The starting design was an antibody Fv against the PUA domain of glutamate 5-kinase from Streptococcus pneumoniae.

Target: QGSIWVDKGAAEALSQHGKSLLLSGIVEAEGAFSYGDIVTVFDKESGKSLGKGRVQFGASALEDMLRSQKAKGVLIYRDDW

Starting design: VH: EVQLVESGGGLVQPGGSLRLSCAASGFDVYDYEMHWVRQAPGKGLEWVAYIRLIGGSTYYADSVKGRFTISADTSKNTAYLQMNSLRAEDTAVYYCARAEEVESSGYVAREYIAYWGQGTLVTVSS VL: DIQMTQSPSSLSASVGDRVTITCRASQSIDDLLAWYQQKPGKAPKLLIYSADTLQSGVPSRFSGSRSGTDFTLTISSLQPEDFATYYCQQDFKSPRTFGQGTKVEIK

Structure prediction before any mutation:
């Protein structure tokens, strides 16, 4: 099981789960997980869980993409929370 | 120009099967949610199903779950609705539709059905 | 499932009238609501998404608003071509659900 930590802007935008989480909102990924796994998403500032969702990228791929300033994509689609 | 052209409708007996096709042009079906929405004669709109190939997601209305299967073939740029175990209440015009995705705030995205085909009629009757 | 309750079921109005149609969600859906216009024998056409954002090419006499779970479509000055049935639809989660429709008739 893995964890995804998002910044304050993403945490506020995700207060209700009718929206997809974009890569640009992600601060950090923790743990081992693969494409299609369920991970827990946390607000980095408060530490509170924002919910669980099925991811479009595994941990290794996600960390590589976060290093790229040009990486774009959806981590968790709205119906996958 | 976005275009969606449905085909495959017709008359079928209860318990029968039909496959609807939605030929798309002006975009790749791989990149968008593709939806089916139906409308029984004289009635309102009822959402049926969608597929999103990125991520391999399908969702169905309870009224069709287990009987209908949505799929897509990127080489033909076409979405499909396989309808099995048809019932009289499945009689409707079936619309193919494409969702649009809009980024909000740079952190999240939202989606809405934006483009519709002209529909194909399915009649289920003895 | 999220129920969308639309009212009125029909209305009659004169050209130039202000027309309002309401839609209430059975739970919070944020602003994730769209409005569609459908003319007889035609496919639906998107008017408004995200509760209040006008789709490109749609006349500015159409507008949308939200108050909590209550959503309103307004036509500021009704035109003859606005004779149609209007549907709201929530984009919050699957299954997507529509309101029952409002038929607008021109006197």
């Amino acid at each position: 099981q893995g964890s995804i930590w998002v910044d304050k802007g993403a945490a506020e935008a995700l207060s209700q789960h009718g929206k997809s989480l974009l890569l640009s909102g992600i601060v950090e990924a923790e743990g081992a997980f693969s494409y299609g796994d369920i991970v827990t998403v946390f607000d980095k500032e408060s530490g509170k869980s924002l919910g669980k969702g099925r991811v479009q990228f595994g941990a290794s791929a996600l960390e590589d993409m976060l290093r790229s300033q040009k990486a774009k994509g959806v981590l968790i689609y709205r119906d996958d929370w | 120009e976005v275009q969606l052209v449905e085909s495959g409708g017709g008359l079928v007996q209860p318990g029968g099967s039909l496959r609807l096709s939605c030929a798309a042009s002006g975009f790749d079906v791989y990149d968008y949610e593709m939806h089916w929405v139906r409308q029984a004669p004289g009635k309102g709109l009822e959402w049926v199903a969608y597929i999103r190939l990125i991520g391999g997601s399908t969702y169905y209305a309870d009224s069709v779950k287990g009987r209908f299967t949505i799929s897509a073939d990127t080489s033909k740029n076409t979405a499909y609705l396989q309808m099995n175990s048809l019932r009289a209440e499945d009689t409707a015009v079936y619309y193919c539709a494409r969702a649009e995705e809009v980024e909000s705030s740079g952190y999240v995205a939202r989606e809405y059905i934006a483009y519709w085909g002209q529909g194909t009629l399915v009649t289920v009757s003895s | 499932d999220i129920q969308m309750t639309q009212s009125p079921s029909s209305l009659s109005a004169s050209v130039g009238d202000r027309v309002t149609i309401t839609c209430r969600a059975s739970q919070s859906i944020d602003d994730l609501l769209a409005w569609y216009q459908q003319k007889p024998g035609k496919a639906p056409k998107l008017l408004i998404y995200s509760a209040d954002t006008l789709q490109s090419g749609v006349p500015s006499r159409f507008s949308g608003s939200r108050s909590g779970t209550d959503f309103t479509l307004t036509i500021s000055s009704l035109q003859p071509e606005d004779f149609a049935t209007y549907y709201c639809q929530q984009d919050f989660k699957s299954p997507r659900t529509f309101g029952q429709g409002t038929k607008v008739e021109i006197k």

Residues are numbered sequentially along each chain, not by an antibody scheme. Heavy-chain CDR-H2 and light-chain CDR-L3 gathered around the target's Tyr77–Asp80 loop, while heavy-chain CDR-H3 lay along target Ser20, Leu22 and Ser24 and also reached Arg78. Structures and binding changes alike were computed predictions, not laboratory measurements. Each mutant was built on the best design so far, the baseline, and compared with it.

## Mutant 1

Heavy-chain G55E, G106A and A109G together scored below the baseline. The two original glycines had made backbone hydrogen bonds to target Arg54 and Ser24, respectively. Adding side chains may have strained those loops, but no reliable pose emerged to show it.

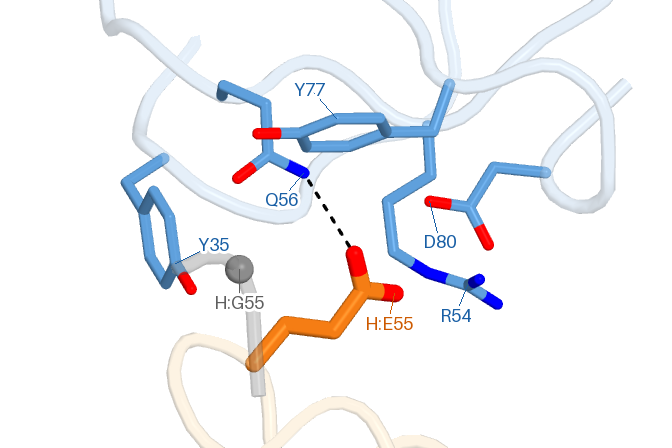
Heavy-chain G55E near target Tyr35, Arg54 and Tyr77, with the old side chain gray, the new one orange and target residues blue. The close-ups each come from a single predicted structure, whose polar contacts are dashed; a bond that most other predictions lack is treated as absent in the text.

## Mutant 2

Heavy-chain Y107K scored above the starting design and became the baseline. The CDR-H3 tyrosine had only grazed the target. Lysine packed against target Asp7, Ala10 and Gly25, formed a salt bridge with Asp7 and paired its backbone with that of Leu22. A flexible, positive side chain apparently suited this acidic spot better than a ring.

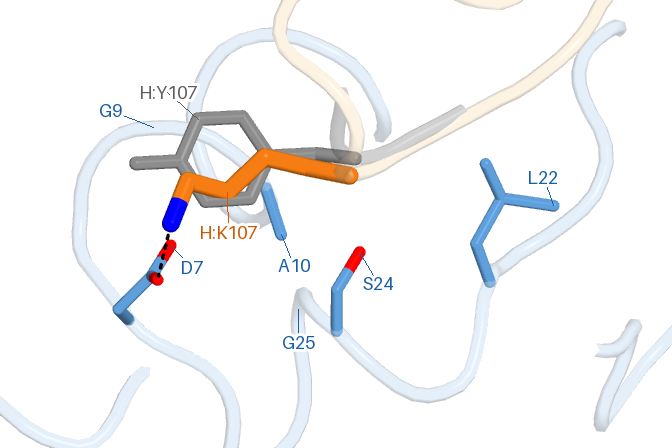
Heavy-chain Y107K beside target Asp7, Ala10, Leu22 and Gly25.

## Mutant 3

Combining heavy-chain R110W with light-chain D91Y and F92L scored far below the baseline. Heavy-chain Arg110 had sat near the like-charged target Lys19, and light-chain Phe92 had covered target Gln16, His17 and Gly18. Losing that ring or adding two bulky ones may have outweighed any relief from repulsion, though the mutant's placement was uncertain.

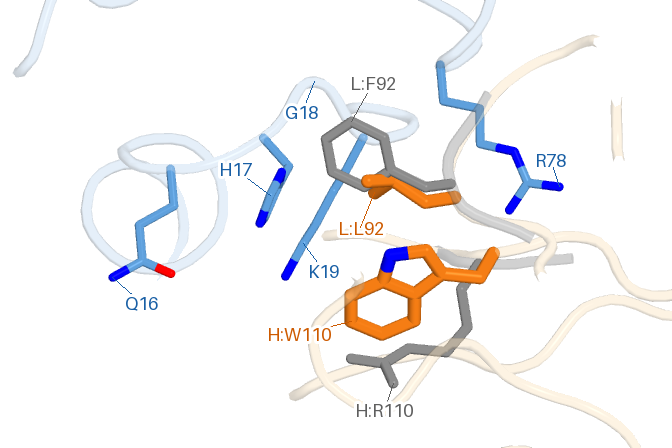
Light-chain F92L and heavy-chain R110W with target Gln16 through Lys19 and Arg78.

## Mutant 4

With heavy-chain E111K and light-chain R96T, the design scored far below the baseline. The original residues had formed salt bridges with target Arg78 and Asp79, respectively. No dependable pose remained, plausibly because both charge pairings were removed at once.

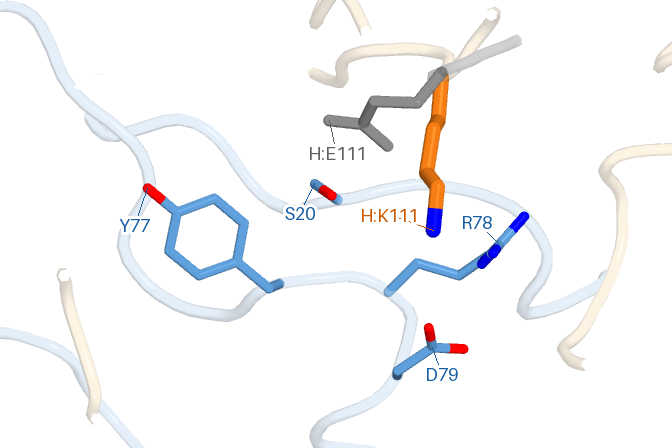
Heavy-chain E111K near target Tyr77, Arg78 and Asp79.

## Mutant 5

Heavy-chain I54Q and K107G scored above the baseline and were carried forward. In CDR-H2, Gln54 gave up most of isoleucine's packing on target Tyr77. Heavy-chain Gly107 lost the salt bridge but kept the backbone bond to target Leu22. Its neighbor Gly106 switched its hydrogen bond from target Ser24 to Ala10, which heavy-chain Val108 now also touched. This resettling may have compensated for the lysine, but neither mutation was tested alone.

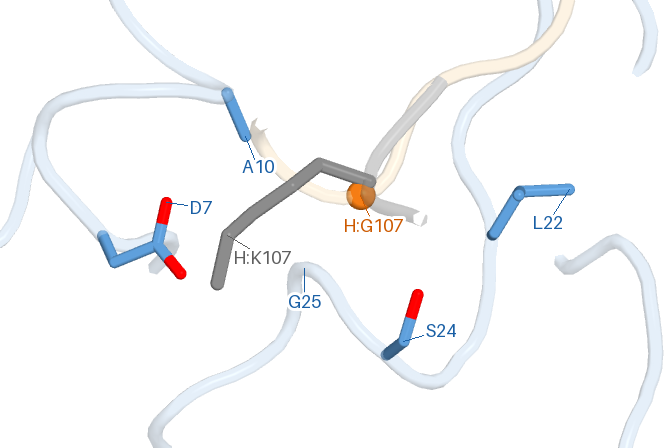
Heavy-chain K107G beside target Asp7, Ala10, Leu22 and Ser24.

## Mutant 6

The heavy-chain pair G56I and G106Q scored about level with the baseline and was not kept. Ile56 in CDR-H2 only brushed target Tyr35. Gln106 in CDR-H3 retained the backbone bond to target Ala10 and added packing on Gly9 and Ala13, without evident net benefit.

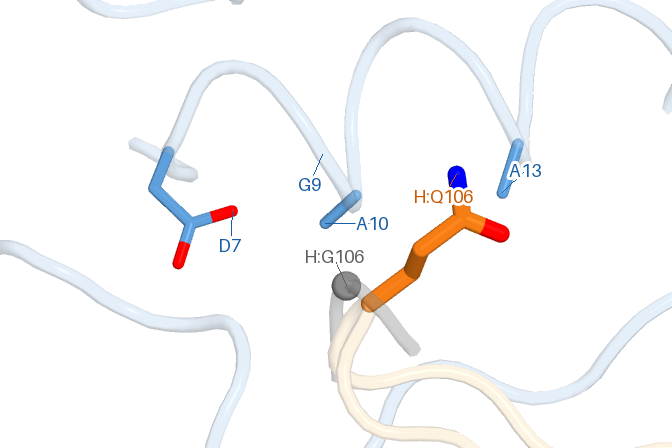
Heavy-chain G106Q with target Gly9, Ala10 and Ala13.

## Mutant 7

Heavy-chain E103Y and E111G, with light-chain D31N, scored far below the baseline. Heavy-chain Glu103 had rested on target Leu22, and heavy-chain Glu111 had held target Arg78 through packing, a salt bridge and a backbone hydrogen bond. Light-chain Asp31 had been peripheral, making the CDR-H3 changes the likelier cause, although the complex could not be modelled reliably.

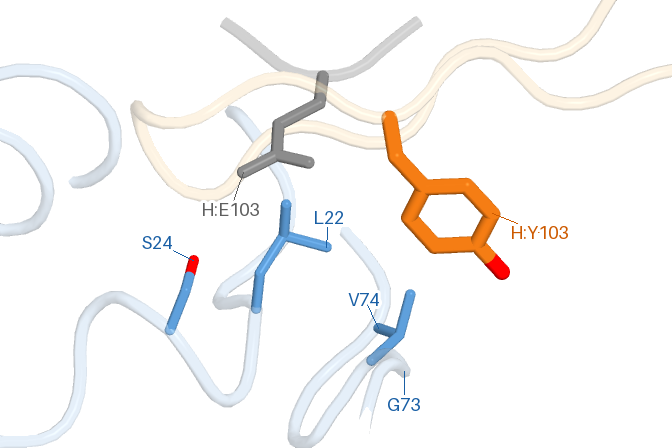
Heavy-chain E103Y near target Leu22, Ser24 and Val74.

## Mutant 8

Heavy-chain E101M, G107K and R110Q scored above the baseline, and all three were kept. Within CDR-H3, Lys107 regained its salt bridge to target Asp7, Gln110 removed a positive charge beside target Lys19, and Met101 lightly touched target Val74 and Tyr77. Better charge matching may have helped, though heavy-chain Glu111 lost its salt bridge to target Arg78 and no single mutation could be credited.

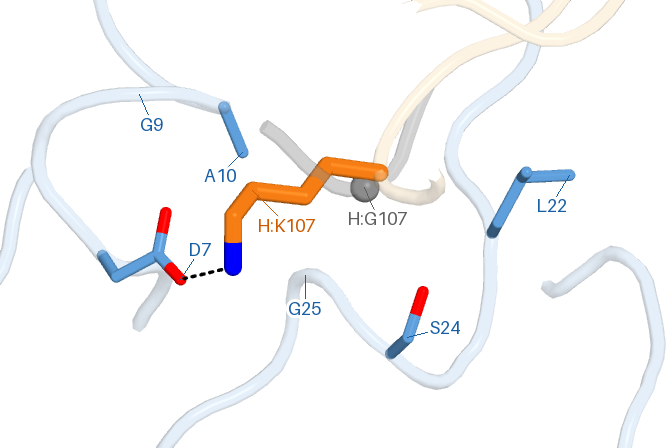
Heavy-chain G107K beside target Asp7, Gly9, Ala10 and Gly25.

## Mutant 9

The mutant carrying heavy-chain S57D and V108L scored far below the baseline. In CDR-H2, Asp57 replaced serine's hydrogen bond to target Arg54 with a salt bridge, but also approached the negative target Asp80. In CDR-H3, Leu108 kept valine's contacts and added target Leu21. Repulsion or crowding may have outweighed these apparent gains.

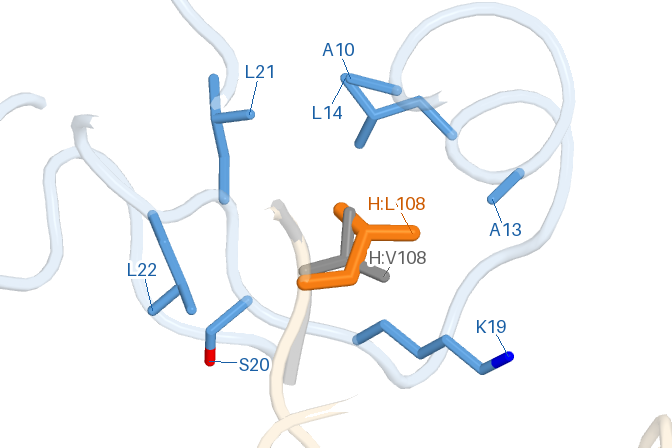
Heavy-chain V108L among target Ala13, Leu14, Lys19 and Leu21.

## Mutant 10

Heavy-chain M34I and G56A plus light-chain F92Y scored roughly even with the baseline, which stayed in place. Heavy-chain position 34 made no lasting target contact, and position 56 remained marginal. Light-chain Tyr92 preserved the ring's packing and added a hydrogen bond to the backbone of target His17, suggesting that either aromatic residue fitted.

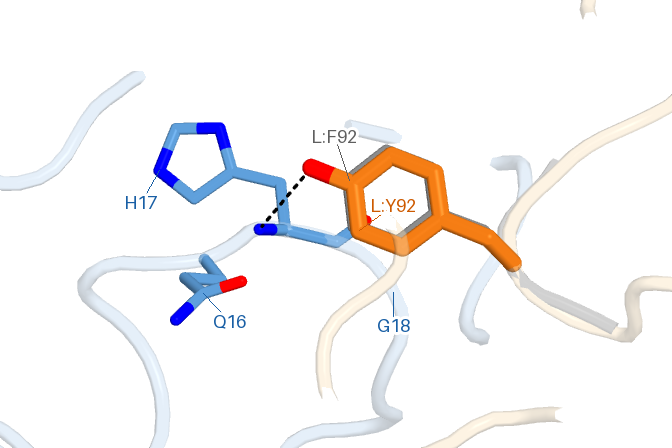
Light-chain F92Y with target Gln16, His17 and Gly18.

## Mutant 11

Together, heavy-chain E33D, Y50F and E111W scored far below the baseline. Both glutamates had engaged target Arg78, and the tyrosine had hydrogen-bonded to target Asp79. A shorter acid, a missing hydroxyl and a bulky indole probably disrupted this polar network between them, but there was no trustworthy pose to inspect.

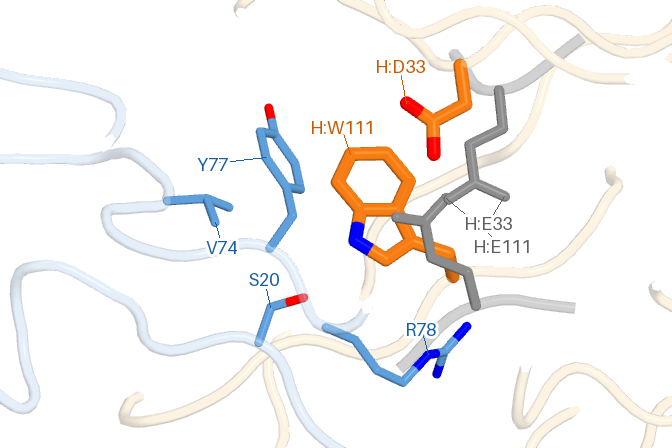
Heavy-chain E111W and E33D near target Ser20, Tyr77 and Arg78.

## Mutant 12

On its own, heavy-chain Y50W scored below the baseline. Tryptophan still packed on target Asp79 but lost tyrosine's hydrogen bond. Heavy-chain Tyr59 also lost its hold on that aspartate, and other CDR-H2 contacts shifted. The larger ring seemed to unsettle its neighbors without replacing the hydroxyl.

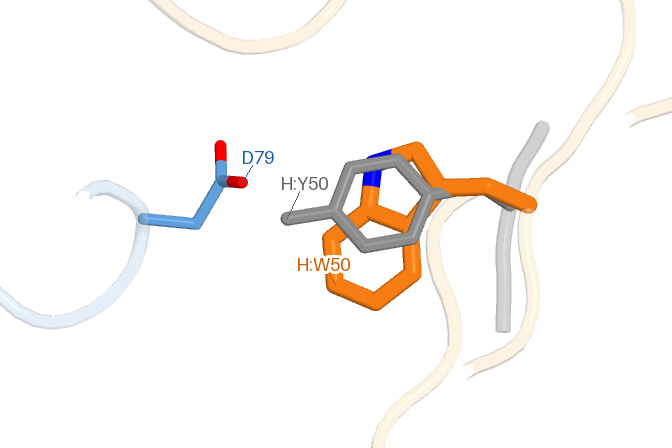
Heavy-chain Y50W beside target Asp79.

## Mutant 13

Pairing heavy-chain G55S with light-chain D91Y scored far below the baseline. The backbone bond from heavy-chain position 55 moved from target Arg54 to Tyr35, and the serine packed on target Tyr77. Light-chain Tyr91 kept the backbone bond to target Arg78. These contacts did not explain so large a drop.

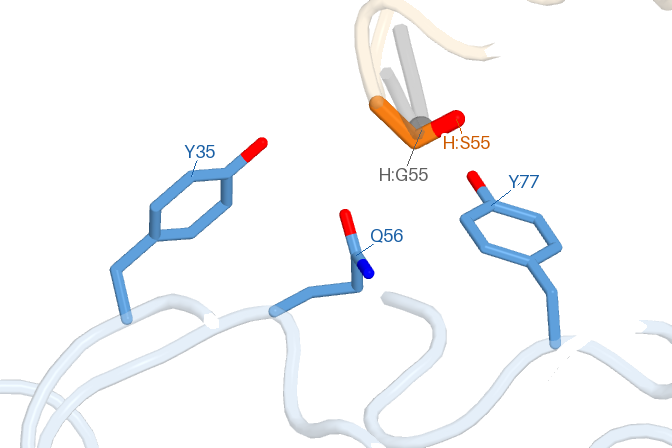
Heavy-chain G55S with target Tyr35, Gln56 and Tyr77.

## Mutant 14

Heavy-chain S57M and E111K scored far below the baseline. Methionine lacked the hydroxyl with which serine had bonded to target Arg54, and lysine put a positive charge where glutamate had met target Arg78. Either could have hurt, and the binding pose was left unresolved.

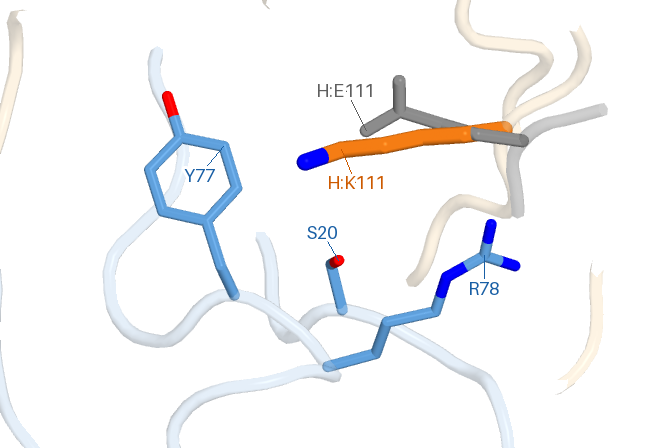
Heavy-chain E111K near target Ser20, Tyr77 and Arg78.

## Mutant 15

With heavy-chain Y50I, Y59L and A109P, the design scored far below the baseline. Both tyrosines had packed on and hydrogen-bonded to target Asp79, while the alanine had paired backbones with target Ser20. Aliphatic side chains offer no hydroxyl and proline no backbone NH, which may explain why no convincing pose was found.

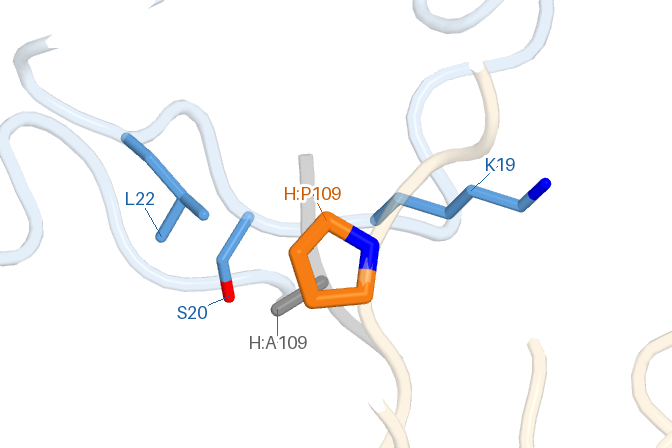
Heavy-chain A109P, laid onto the earlier design's pose, with target Lys19, Ser20 and Leu22.

## What the predictions favored

The best design was mutant 8, which scored far above the start and differed from it by heavy-chain I54Q, E101M, Y107K and R110Q.

Final design: VH: EVQLVESGGGLVQPGGSLRLSCAASGFDVYDYEMHWVRQAPGKGLEWVAYIRLQGGSTYYADSVKGRFTISADTSKNTAYLQMNSLRAEDTAVYYCARAEMVESSGKVAQEYIAYWGQGTLVTVSS VL: DIQMTQSPSSLSASVGDRVTITCRASQSIDDLLAWYQQKPGKAPKLLIYSADTLQSGVPSRFSGSRSGTDFTLTISSLQPEDFATYYCQQDFKSPRTFGQGTKVEIK

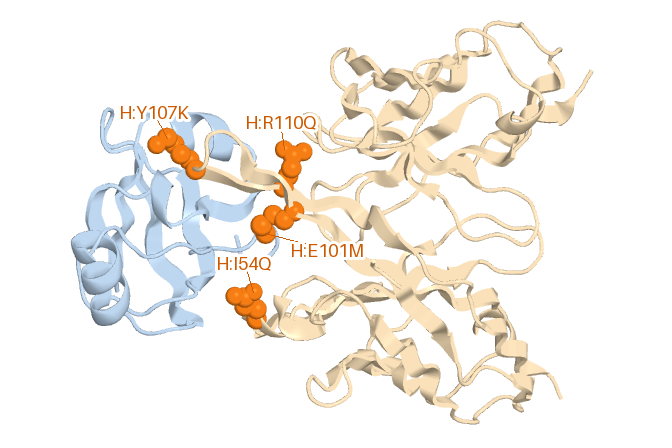
The final complex, with the target pale blue, the binder pale orange and side chains that differ from the start as orange spheres.

The predictions favored a polar network around the target's charged loop. Target Arg78 was met by acidic heavy-chain Glu33 and Glu111, although the latter's salt bridge appeared dispensable. Target Asp79 was served by hydroxyl-bearing heavy-chain Tyr50 and Tyr59, along with light-chain Ser94 and positive Arg96. Small heavy-chain Gly55 and Ser57 hydrogen-bonded to target Arg54.

Along CDR-H3, the favored arrangement paired backbones with target Ser20 and Leu22. Heavy-chain position 107 suited a lysine reaching target Asp7, though glycine also served in one combination. Compact, hydrophobic heavy-chain Val108 and Ala109 supplied packing, and an aromatic residue at light-chain position 92 covered target Gln16 through Gly18. Near target Lys19, the best design carried neutral heavy-chain Gln110 and acidic light-chain Asp30.

The predictions disfavored tryptophan at heavy-chain position 50. Every mutant replacing heavy-chain Tyr50, Gly55, Ser57 or Glu111, or putting tyrosine at light-chain position 91, scored below its baseline. Apart from Y50W, those mutations came in combinations, so they marked positions to treat cautiously without revealing each one's cost.